# Tuning an antibody Fv against a phosphotransferase IIA component

Target, the bacterial lichenan-specific phosphotransferase enzyme IIA component: MEEIIMNLIVHSGEVRSYSMEAIQCAKKGEIDEAKELIEKASTELSEAHNVQTSLIQKEASGEKTEISLLMVHAQDHLMTSMTLKYLASEIIEIHEELRKR

Starting antibody Fv: VH: QVQLVQSGAEVKKPGASVKVSCKASGYTISSYYIEWVRQAPRQGLEWMGEIDLEIGKSRLNQKFKDRVTMTRDTSTSTVYMELSSLRSEDTAVYYCARFDPAIFTAYWGQGTLVTVSS VL: DIVMTQTPLSLSVTPGQPASISCRSSQSVQRFNGKSGLYWYLHKPGQPPQLLIYEASNRASGVPDRFSGSGSGTDFTLKISRVEAEDVGVYYCMQAFGVRSTFGGGTKVEIK

Modelled complex:
């Protein structure tokens, strides 16, 4: 359980870091590098998502997972990081379009 | 325990290609990248690139972009680095590595000596 | 593209004495979250490199507390409080800030 929580928190942190750096690259006109950073963020998100999906599937099959406040906190990290990654992708597209003008 | 085991030493002629394998055992799902690093005799460490194990895409040092191919075989937990159009300056020990941020450590293969000589 | 410059190129140190190695990047490697994508490795002949410090200041698992890292932005330092015989080797800083990593030129540490 502690390893699962740490995994979620660490990978969610990497998602946020790559997403924010991608935005900074896009602001500088480095669109290709920004897109590569979002690819890395997506890979980090997939790792965290696989853990979450496994827990949800176990609960759907009737197997109960004990919920701690730290687990809830880790899920908040995952969800906010996913939202940030999606918004970063949209911001990169905006900057890419602005450069065409 | 995570272990990265590389293929054995190779001797190649200029113009040939070499393909180094890196097999992971004790693999964890917390790492999605394998890095490749080399060291030529009396030289420093040089990052060659990484392969993203999730999507199979590589991100390469621009110096090697035209000569390096990185691939994976998920069924055998093995990644490959192929360097083509070999030159004498490509003589080096080639390492694969992965960083595991969840336990704050890095794992390195034992190294593969590639010698390019005529 | 990020150039990492290490100084000195070599150190000759009396056992038990401190050592200090500098690493400077051509641009900031500080991420948005305030952490630096800066790592220190020790490479001994015949062995793979060993991670010493991650994110500029954190010791990797199993690394003795005589090793410490500091710095931010573009200017970083590795310190060894008391150099021991087992610390001999070449020390490298590495940036993993962006998509493509680069190593410094290395600092050879020897015992006098």
């Amino acid at each position: 359980m502690e390893e699962i929580i740490m995994n979620l928190i660490v990978h969610s942190g990497e998602v946020r870091s790559y997403s924010m750096e991608a935005i900074q690259c896009a602001k500088k006109g480095e669109i290709d590098e920004a897109k590569e950073l979002i690819e890395k963020a997506s890979t980090e998100l997939s790792e965290a998502h696989n853990v979450q999906t496994s827990l949800i599937q176990k609960e759907a099959s009737g197997e109960k997972t004990e919920i701690s406040l730290l687990m809830v906190h880790a899920q908040d990290h995952l969800m906010t990081s996913m939202t940030l990654k999606y918004l970063a992708s949209e911001i990169i597209e905006i900057h890419e379009e602005l450069r065409k003008r | 325990q995570v272990q990265l085991v590389q293929s054995g030493a190779e001797v190649k002629k200029p113009g040939a290609s070499v393909k180094v394998s890196c097999k992971a055992s004790g693999y964890t799902i917390s790492s999605y990248y394998i890095e490749w690093v080399r060291q030529a005799p009396r030289q420093g460490l040089e990052w060659m690139g990484e392969i993203d194990l999730e999507i199979g895409k590589s991100r390469l040092n621009q110096k090697f972009k035209d000569r390096v191919t990185m691939t994976r075989d998920t069924s055998t937990s093995t990644v490959y680095m192929e360097l083509s159009s070999l030159r004498s300056e490509d003589t080096a020990v080639y390492y694969c590595a992965r960083f595991d941020p969840a336990i704050f450590t890095a794992y390195w293969g034992q190294g593969t000596l590639v010698t390019v000589s005529s | 593209d990020i150039v990492m410059t290490q100084t000195p190129l070599s150190l000759s140190v009396t056992p038990g004495q401190p050592a200090s190695i500098s690493c400077r990047s051509s641009q900031s490697v500080q991420r948005f979250n305030g952490k630096s994508g800066l790592y220190w490795y020790l490479h001994k002949p015949g062995q793979p490199p060993q991670l010493l410090i991650y994110e500029a200041s954190n010791r990797a698992s199993g690394v003795p507390d005589r090793f410490s890292g500091s710095g931010s932005g573009t200017d970083f330092t590795l310190k060894i409080s008391r150099v021991e015989a087992e610390d001999v080797g070449v020390y490298y800083c590495m940036q993993a800030f962006g998509v493509r990593s680069t190593f410094g030129g290395g600092t050879k540490v020897e015992i006098k």

The site is helical and rich in glutamate, with Glu14, Glu21, Glu36, Glu39 and Glu47 lying among Val10, Met20, Lys40 and Thr43. Antibody residues are marked VH or VL and numbered sequentially along each chain; unmarked residues belong to the target.

Both the structures and the effects of mutations are computer predictions, not measurements. Each candidate is built from, and compared with, the best design so far, called the template.

## 1. VH Tyr32

The first candidate has proline in place of VH Tyr32, which rests against Thr43 and Glu47 and hydrogen-bonds to Asn50. Predicted affinity decreases sharply, and the template stands. The model finds no reliable binding arrangement, suggesting that the starting interface depends on this tyrosine or the loop shape it permits.

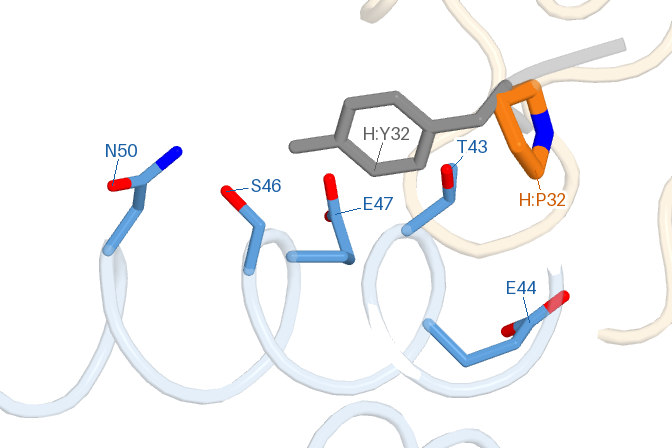
Proline in place of VH Tyr32, overlaid on the template's pose, with the old side chain gray, the new orange, and target Thr43, Glu44, Ser46, Glu47 and Asn50 blue. Throughout, dashed lines are the polar contacts of just the one model drawn; the text counts only contacts that most of the models share.

## 2. VH Ala102

VH Ala102 only grazes Met6 and Val10. With valine in its place, the Fv is more likely to bind, by the model, and becomes the template. Valine packs against Asn7 and Val10, and VH Tyr33 gains a hydrogen bond to Glu44. The larger nonpolar group probably fills space that alanine leaves open.

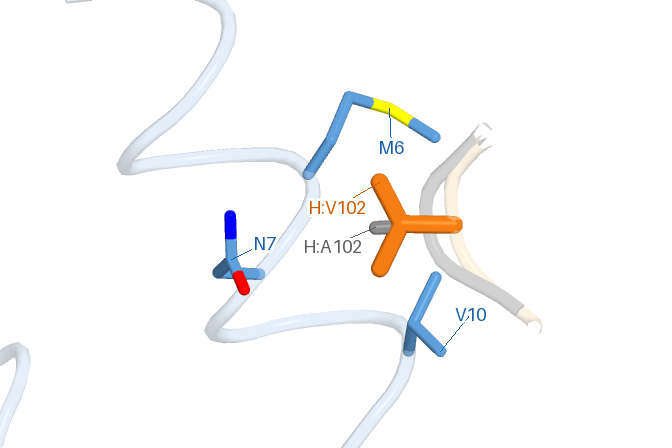
Valine in place of VH Ala102, beside Met6, Asn7 and Val10.

## 3. VH Pro101

Next comes lysine in place of VH Pro101, which lies against Val10. Predicted affinity increases greatly, and the mutation is carried forward. Lysine stretches along Val10, His11 and Glu14 and forms salt bridges with Glu14 and Glu44; elsewhere, VL Arg31 pairs with Glu21. A flexible, positive side chain seems well suited to this acidic patch.

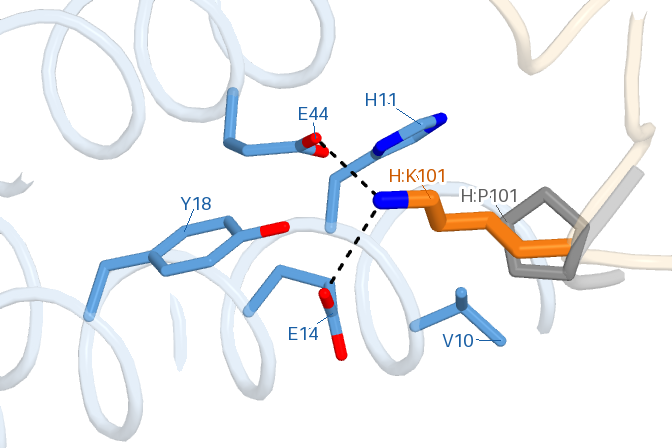
Lysine in place of VH Pro101, with Val10, His11, Glu14, Tyr18 and Glu44.

## 4. VH Tyr32

Proline in place of VH Tyr32 is tried on the new template, where tyrosine touches Thr43 and hydrogen-bonds to Glu47. Predicted affinity holds about level, so the template is retained. Proline contacts both residues, although VH Glu54 loses its hydrogen bond to Ser46. The mutations at VH 101 and 102 may now anchor the Fv enough to make tyrosine dispensable.

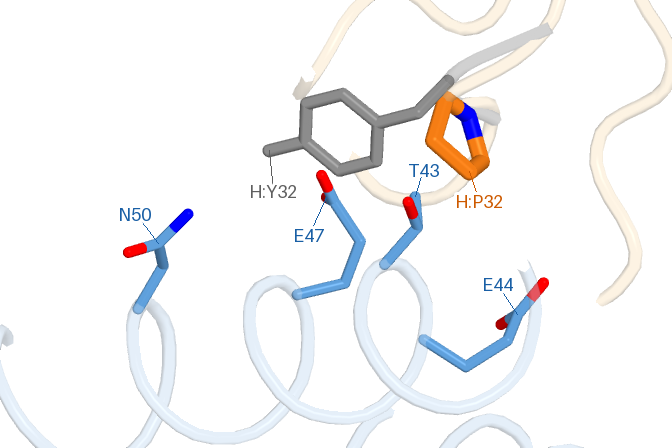
Proline in place of VH Tyr32, near Thr43, Glu44, Glu47 and Asn50.

## 5. VH Glu54

This candidate puts alanine in place of VH Glu54, which contacts Thr43 and hydrogen-bonds to Ser46. By the model, binding is about as likely as before, and glutamate stays. Alanine reaches only Thr43, so the bond to Ser46 appears to add little.

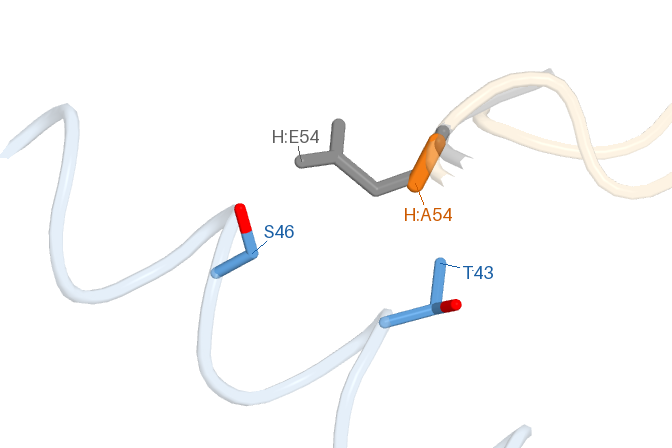
Alanine in place of VH Glu54, beside Thr43 and Ser46.

## 6. VH Ile34 and VL Gln30

Leucine goes in place of both VH Ile34 and VL Gln30, neither of which consistently touches the target. Predicted affinity scarcely moves, and neither mutation is kept. The leucines also make no lasting contact, which probably explains the result despite small shifts nearby.

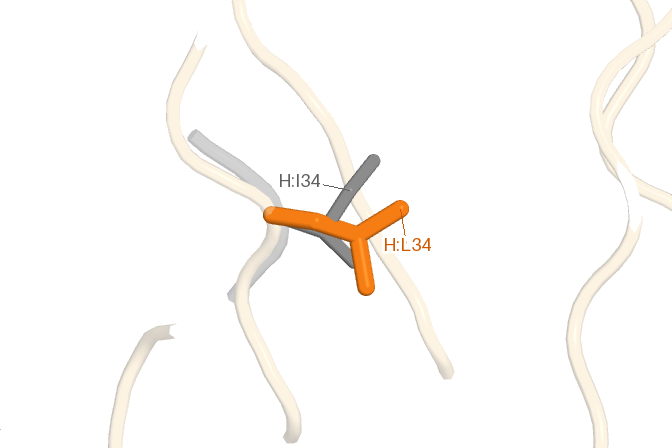
Leucine in place of VH Ile34, with no target residue close enough to draw.

## 7. VH Glu54

Lysine in place of VH Glu54 reverses the charge beside Thr43 and Ser46. The model rates binding about equally likely, leaving the template as it is. Like alanine, lysine touches Thr43 alone; charge seems to matter little here.

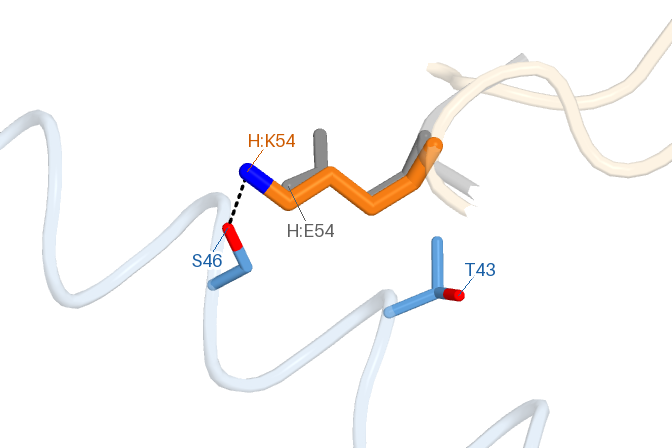
Lysine in place of VH Glu54, beside Thr43 and Ser46.

## 8. VH Tyr32 and VH Lys57

Arginine in place of VH Tyr32, the neighbor of Thr43 and Glu47, comes with alanine in place of VH Lys57, the salt-bridge partner of Glu39. Predicted affinity decreases steeply, and both are discarded. Arginine pairs with Glu47, but the alanine cannot pair with Glu39, and VH Tyr33 loses its bond to Glu44. These losses may outweigh the gain, though neither mutation can be blamed separately.

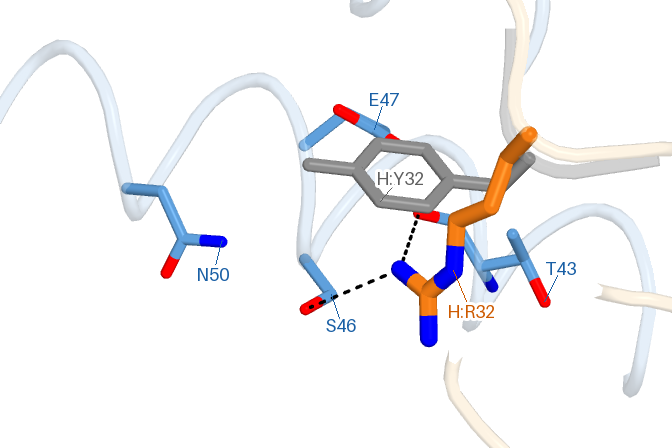
Arginine in place of VH Tyr32, with Thr43, Ser46, Glu47 and Asn50.

## 9. VL Phe32

VL Phe32 sits against Met20 and makes a backbone hydrogen bond to Glu21. Methionine in its place leaves predicted affinity essentially unchanged and is not adopted. It preserves both contacts and reaches Gln24, suggesting that a sizable nonpolar side chain serves with or without a ring.

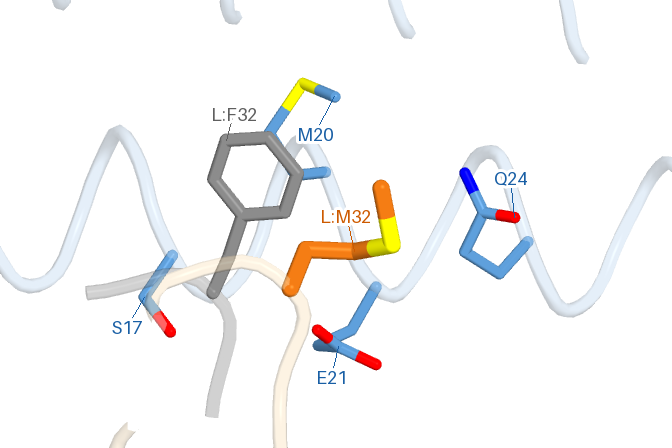
Methionine in place of VL Phe32, with Ser17, Met20, Glu21 and Gln24.

## 10. VH Lys101

Here arginine stands in place of VH Lys101, which bridges Glu14 and Glu44. This candidate is less likely to bind, by the model, so lysine remains. Arginine merely brushes Val10, Glu14 and Tyr18, without the salt bridges. Its broad guanidinium group may fit poorly where lysine's compact amine sits, despite the identical charge.

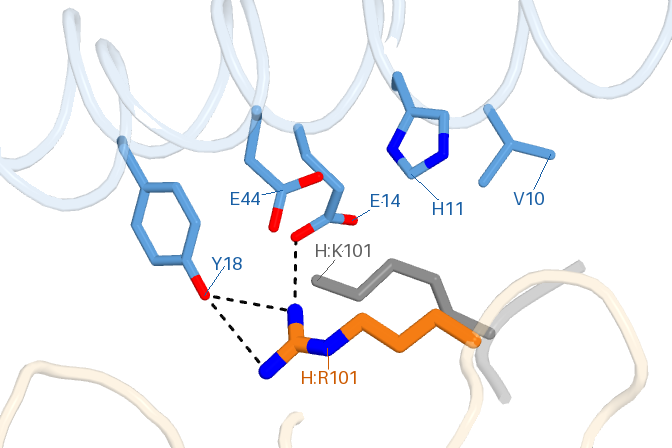
Arginine in place of VH Lys101, with Val10, His11, Glu14, Tyr18 and Glu44.

## 11. VH Tyr33 and VH Val102

Tryptophan in place of VH Tyr33 accompanies leucine in place of VH Val102. The tyrosine contacts Lys40, Thr43 and Glu44, and the valine Asn7 and Val10. A large decrease in predicted affinity leaves the template intact. No dependable complex emerges; crowding by either larger side chain is plausible, but their effects cannot be separated.

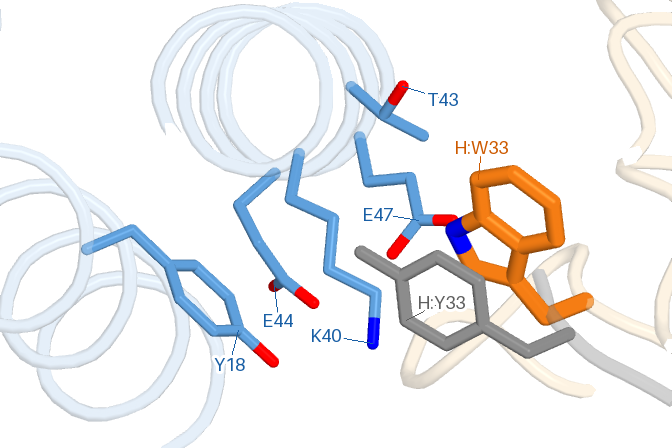
Tryptophan in place of VH Tyr33, with Tyr18, Lys40, Thr43, Glu44 and Glu47.

## 12. VH Ile29

Valine in place of VH Ile29 shortens a residue that hardly reaches Glu47. Predicted affinity is much the same, and isoleucine stays. Valine only skims Glu3 and Asn7, consistent with a peripheral position.

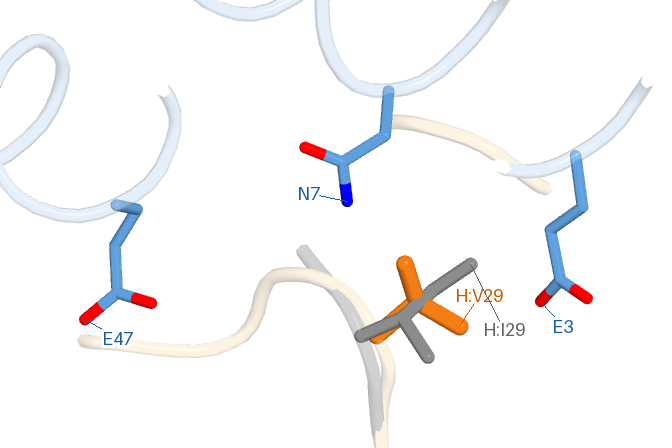
Valine in place of VH Ile29, with Glu3, Asn7 and Glu47.

## 13. VH Ser30 and VL Phe97

This candidate has tyrosine in place of VH Ser30, which lightly touches His11 and Glu47, and histidine in place of VL Phe97, which grazes Glu21. Modelled binding is about as likely as before, and the template is unchanged. Tyrosine remains marginal, while histidine settles against Glu21. New hydrogen bonds from VL Arg31 and VL Asn33 may offset the lost salt bridge between VL Arg31 and Glu21.

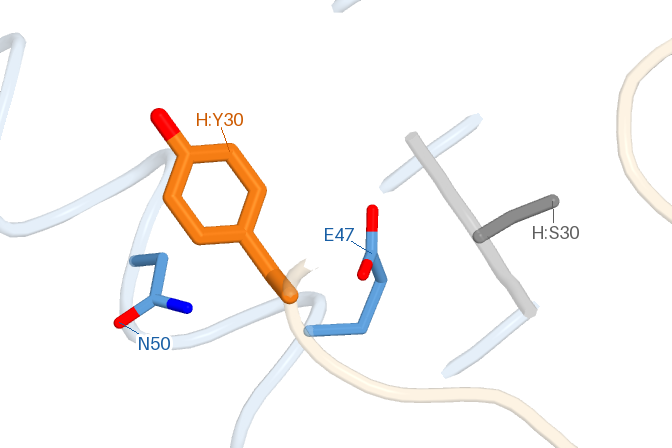
Tyrosine in place of VH Ser30, near Glu47 and Asn50, with the template overlaid on the new pose.

## 14. VH Asp52

VH Asp52 packs against Thr43 and hydrogen-bonds to it. With tryptophan in its place, predicted affinity decreases, so aspartate is kept. The ring touches Thr43 without the hydrogen bond, and VH Tyr33 loses its packing with Lys40 and its bond to Glu44. The added bulk probably disturbs its neighbors.

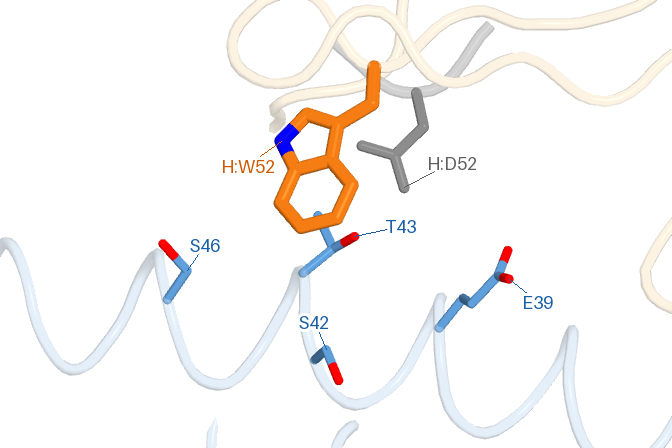
Tryptophan in place of VH Asp52, with Glu39, Ser42, Thr43 and Ser46.

## 15. VH Tyr32 and VL Gly37

Proline in place of VH Tyr32 is now paired with serine in place of VL Gly37. The tyrosine meets Thr43 and Glu47; the glycine has no persistent target contact. Predicted affinity increases, and both mutations enter the template. Proline keeps the packing, and VL Arg31 gains packing against Glu21. Because proline alone is neutral in candidate 4, the gain likely comes from serine or the combination. Serine itself makes no regular contact, so the mechanism is unclear.

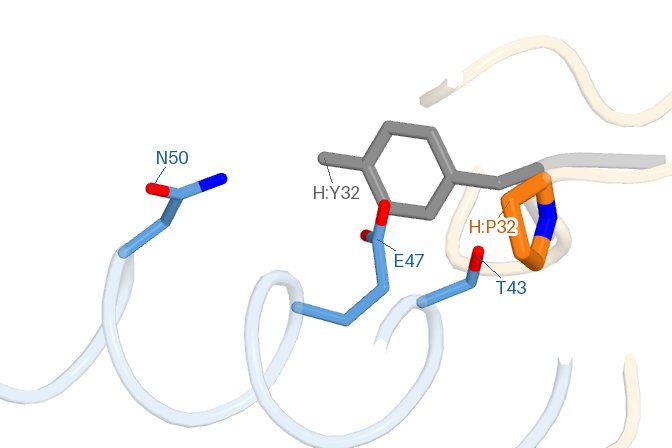
Proline in place of VH Tyr32, near Thr43, Glu47 and Asn50.

## 16. VH Arg59

Glutamate goes in place of VH Arg59, which lies against Glu36 and the like-charged Lys40 and forms a salt bridge with Glu39. By the model, binding becomes far less likely, and arginine is retained. The new carboxylate sits near Glu36, the bridge disappears, and hydrogen bonds to Thr43 and the Lys40 backbone are lost. Repulsion probably shifts the interface.

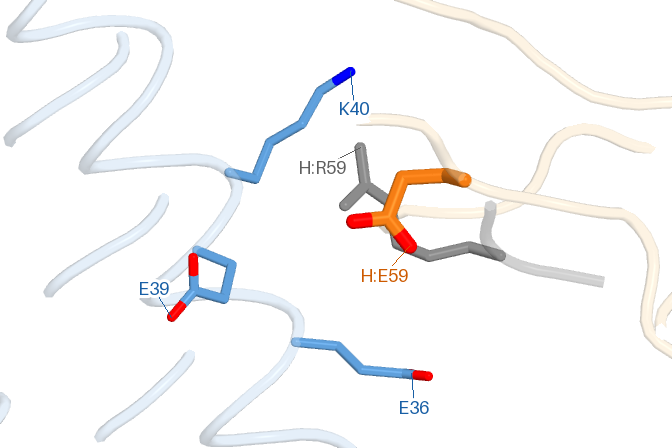
Glutamate in place of VH Arg59, with Glu36, Glu39 and Lys40.

## 17. VL Arg100

Lysine in place of VL Arg100 alters a salt-bridge partner of Glu36. There is little change in predicted affinity, and the template stands. Lysine finds no stable contact, which suggests that this bridge is expendable.

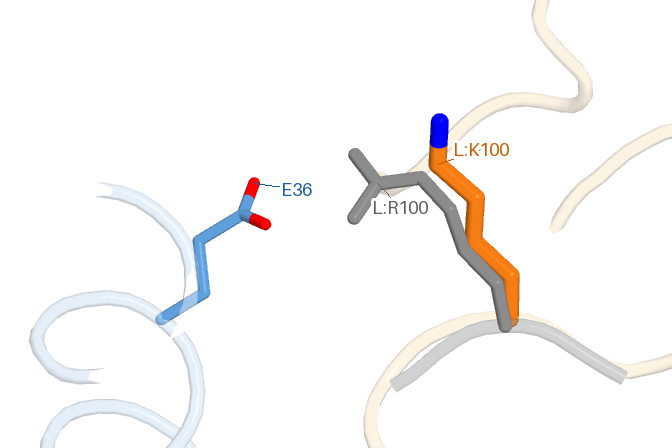
Lysine in place of VL Arg100, with Glu36.

## The resulting design

The best design is candidate 15: VH: QVQLVQSGAEVKKPGASVKVSCKASGYTISSPYIEWVRQAPRQGLEWMGEIDLEIGKSRLNQKFKDRVTMTRDTSTSTVYMELSSLRSEDTAVYYCARFDKVIFTAYWGQGTLVTVSS VL: DIVMTQTPLSLSVTPGQPASISCRSSQSVQRFNGKSSLYWYLHKPGQPPQLLIYEASNRASGVPDRFSGSGSGTDFTLKISRVEAEDVGVYYCMQAFGVRSTFGGGTKVEIK

It carries VH Pro32, VH Lys101, VH Val102 and VL Ser37. Its interface is confidently modelled, and its predicted affinity is far above that of the start.

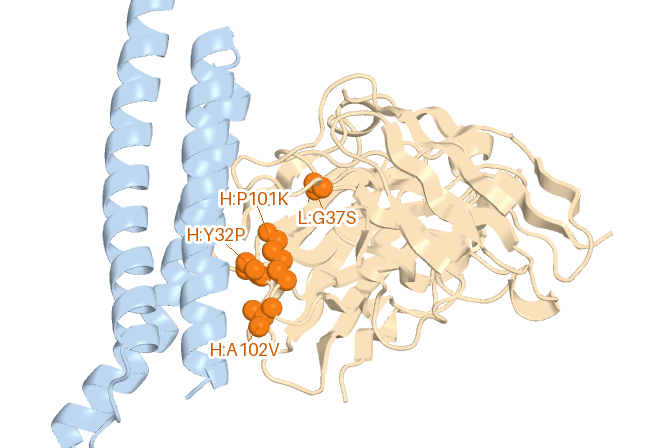
The final complex, with the target pale blue, the Fv pale orange and side chains differing from the start as orange spheres.

## What the target wants

The predictions favor well-placed positive charges against the target's glutamates: lysine at VH 101 for Glu14 and Glu44, and arginine at VH 59 for Glu39. They also favor valine at VH 102 against Asn7 and Val10, and a small hydrogen-bonding aspartate at VH 52 for Thr43. VH Tyr33, VH Glu50, VH Lys57 and VL Arg31 supply further polar contacts, although none is tested alone.

VH 54, VL 32 and VL 100 tolerate the replacements tried. Proline at VH 32 is acceptable with VH Lys101 and VH Val102 present, and favored together with VL Ser37. The predictions argue against a negative charge at VH 59, arginine at VH 101 and a bulky ring at VH 52. They also disfavor enlarging VH 33 and 102 together, or combining arginine at VH 32 with alanine at VH 57.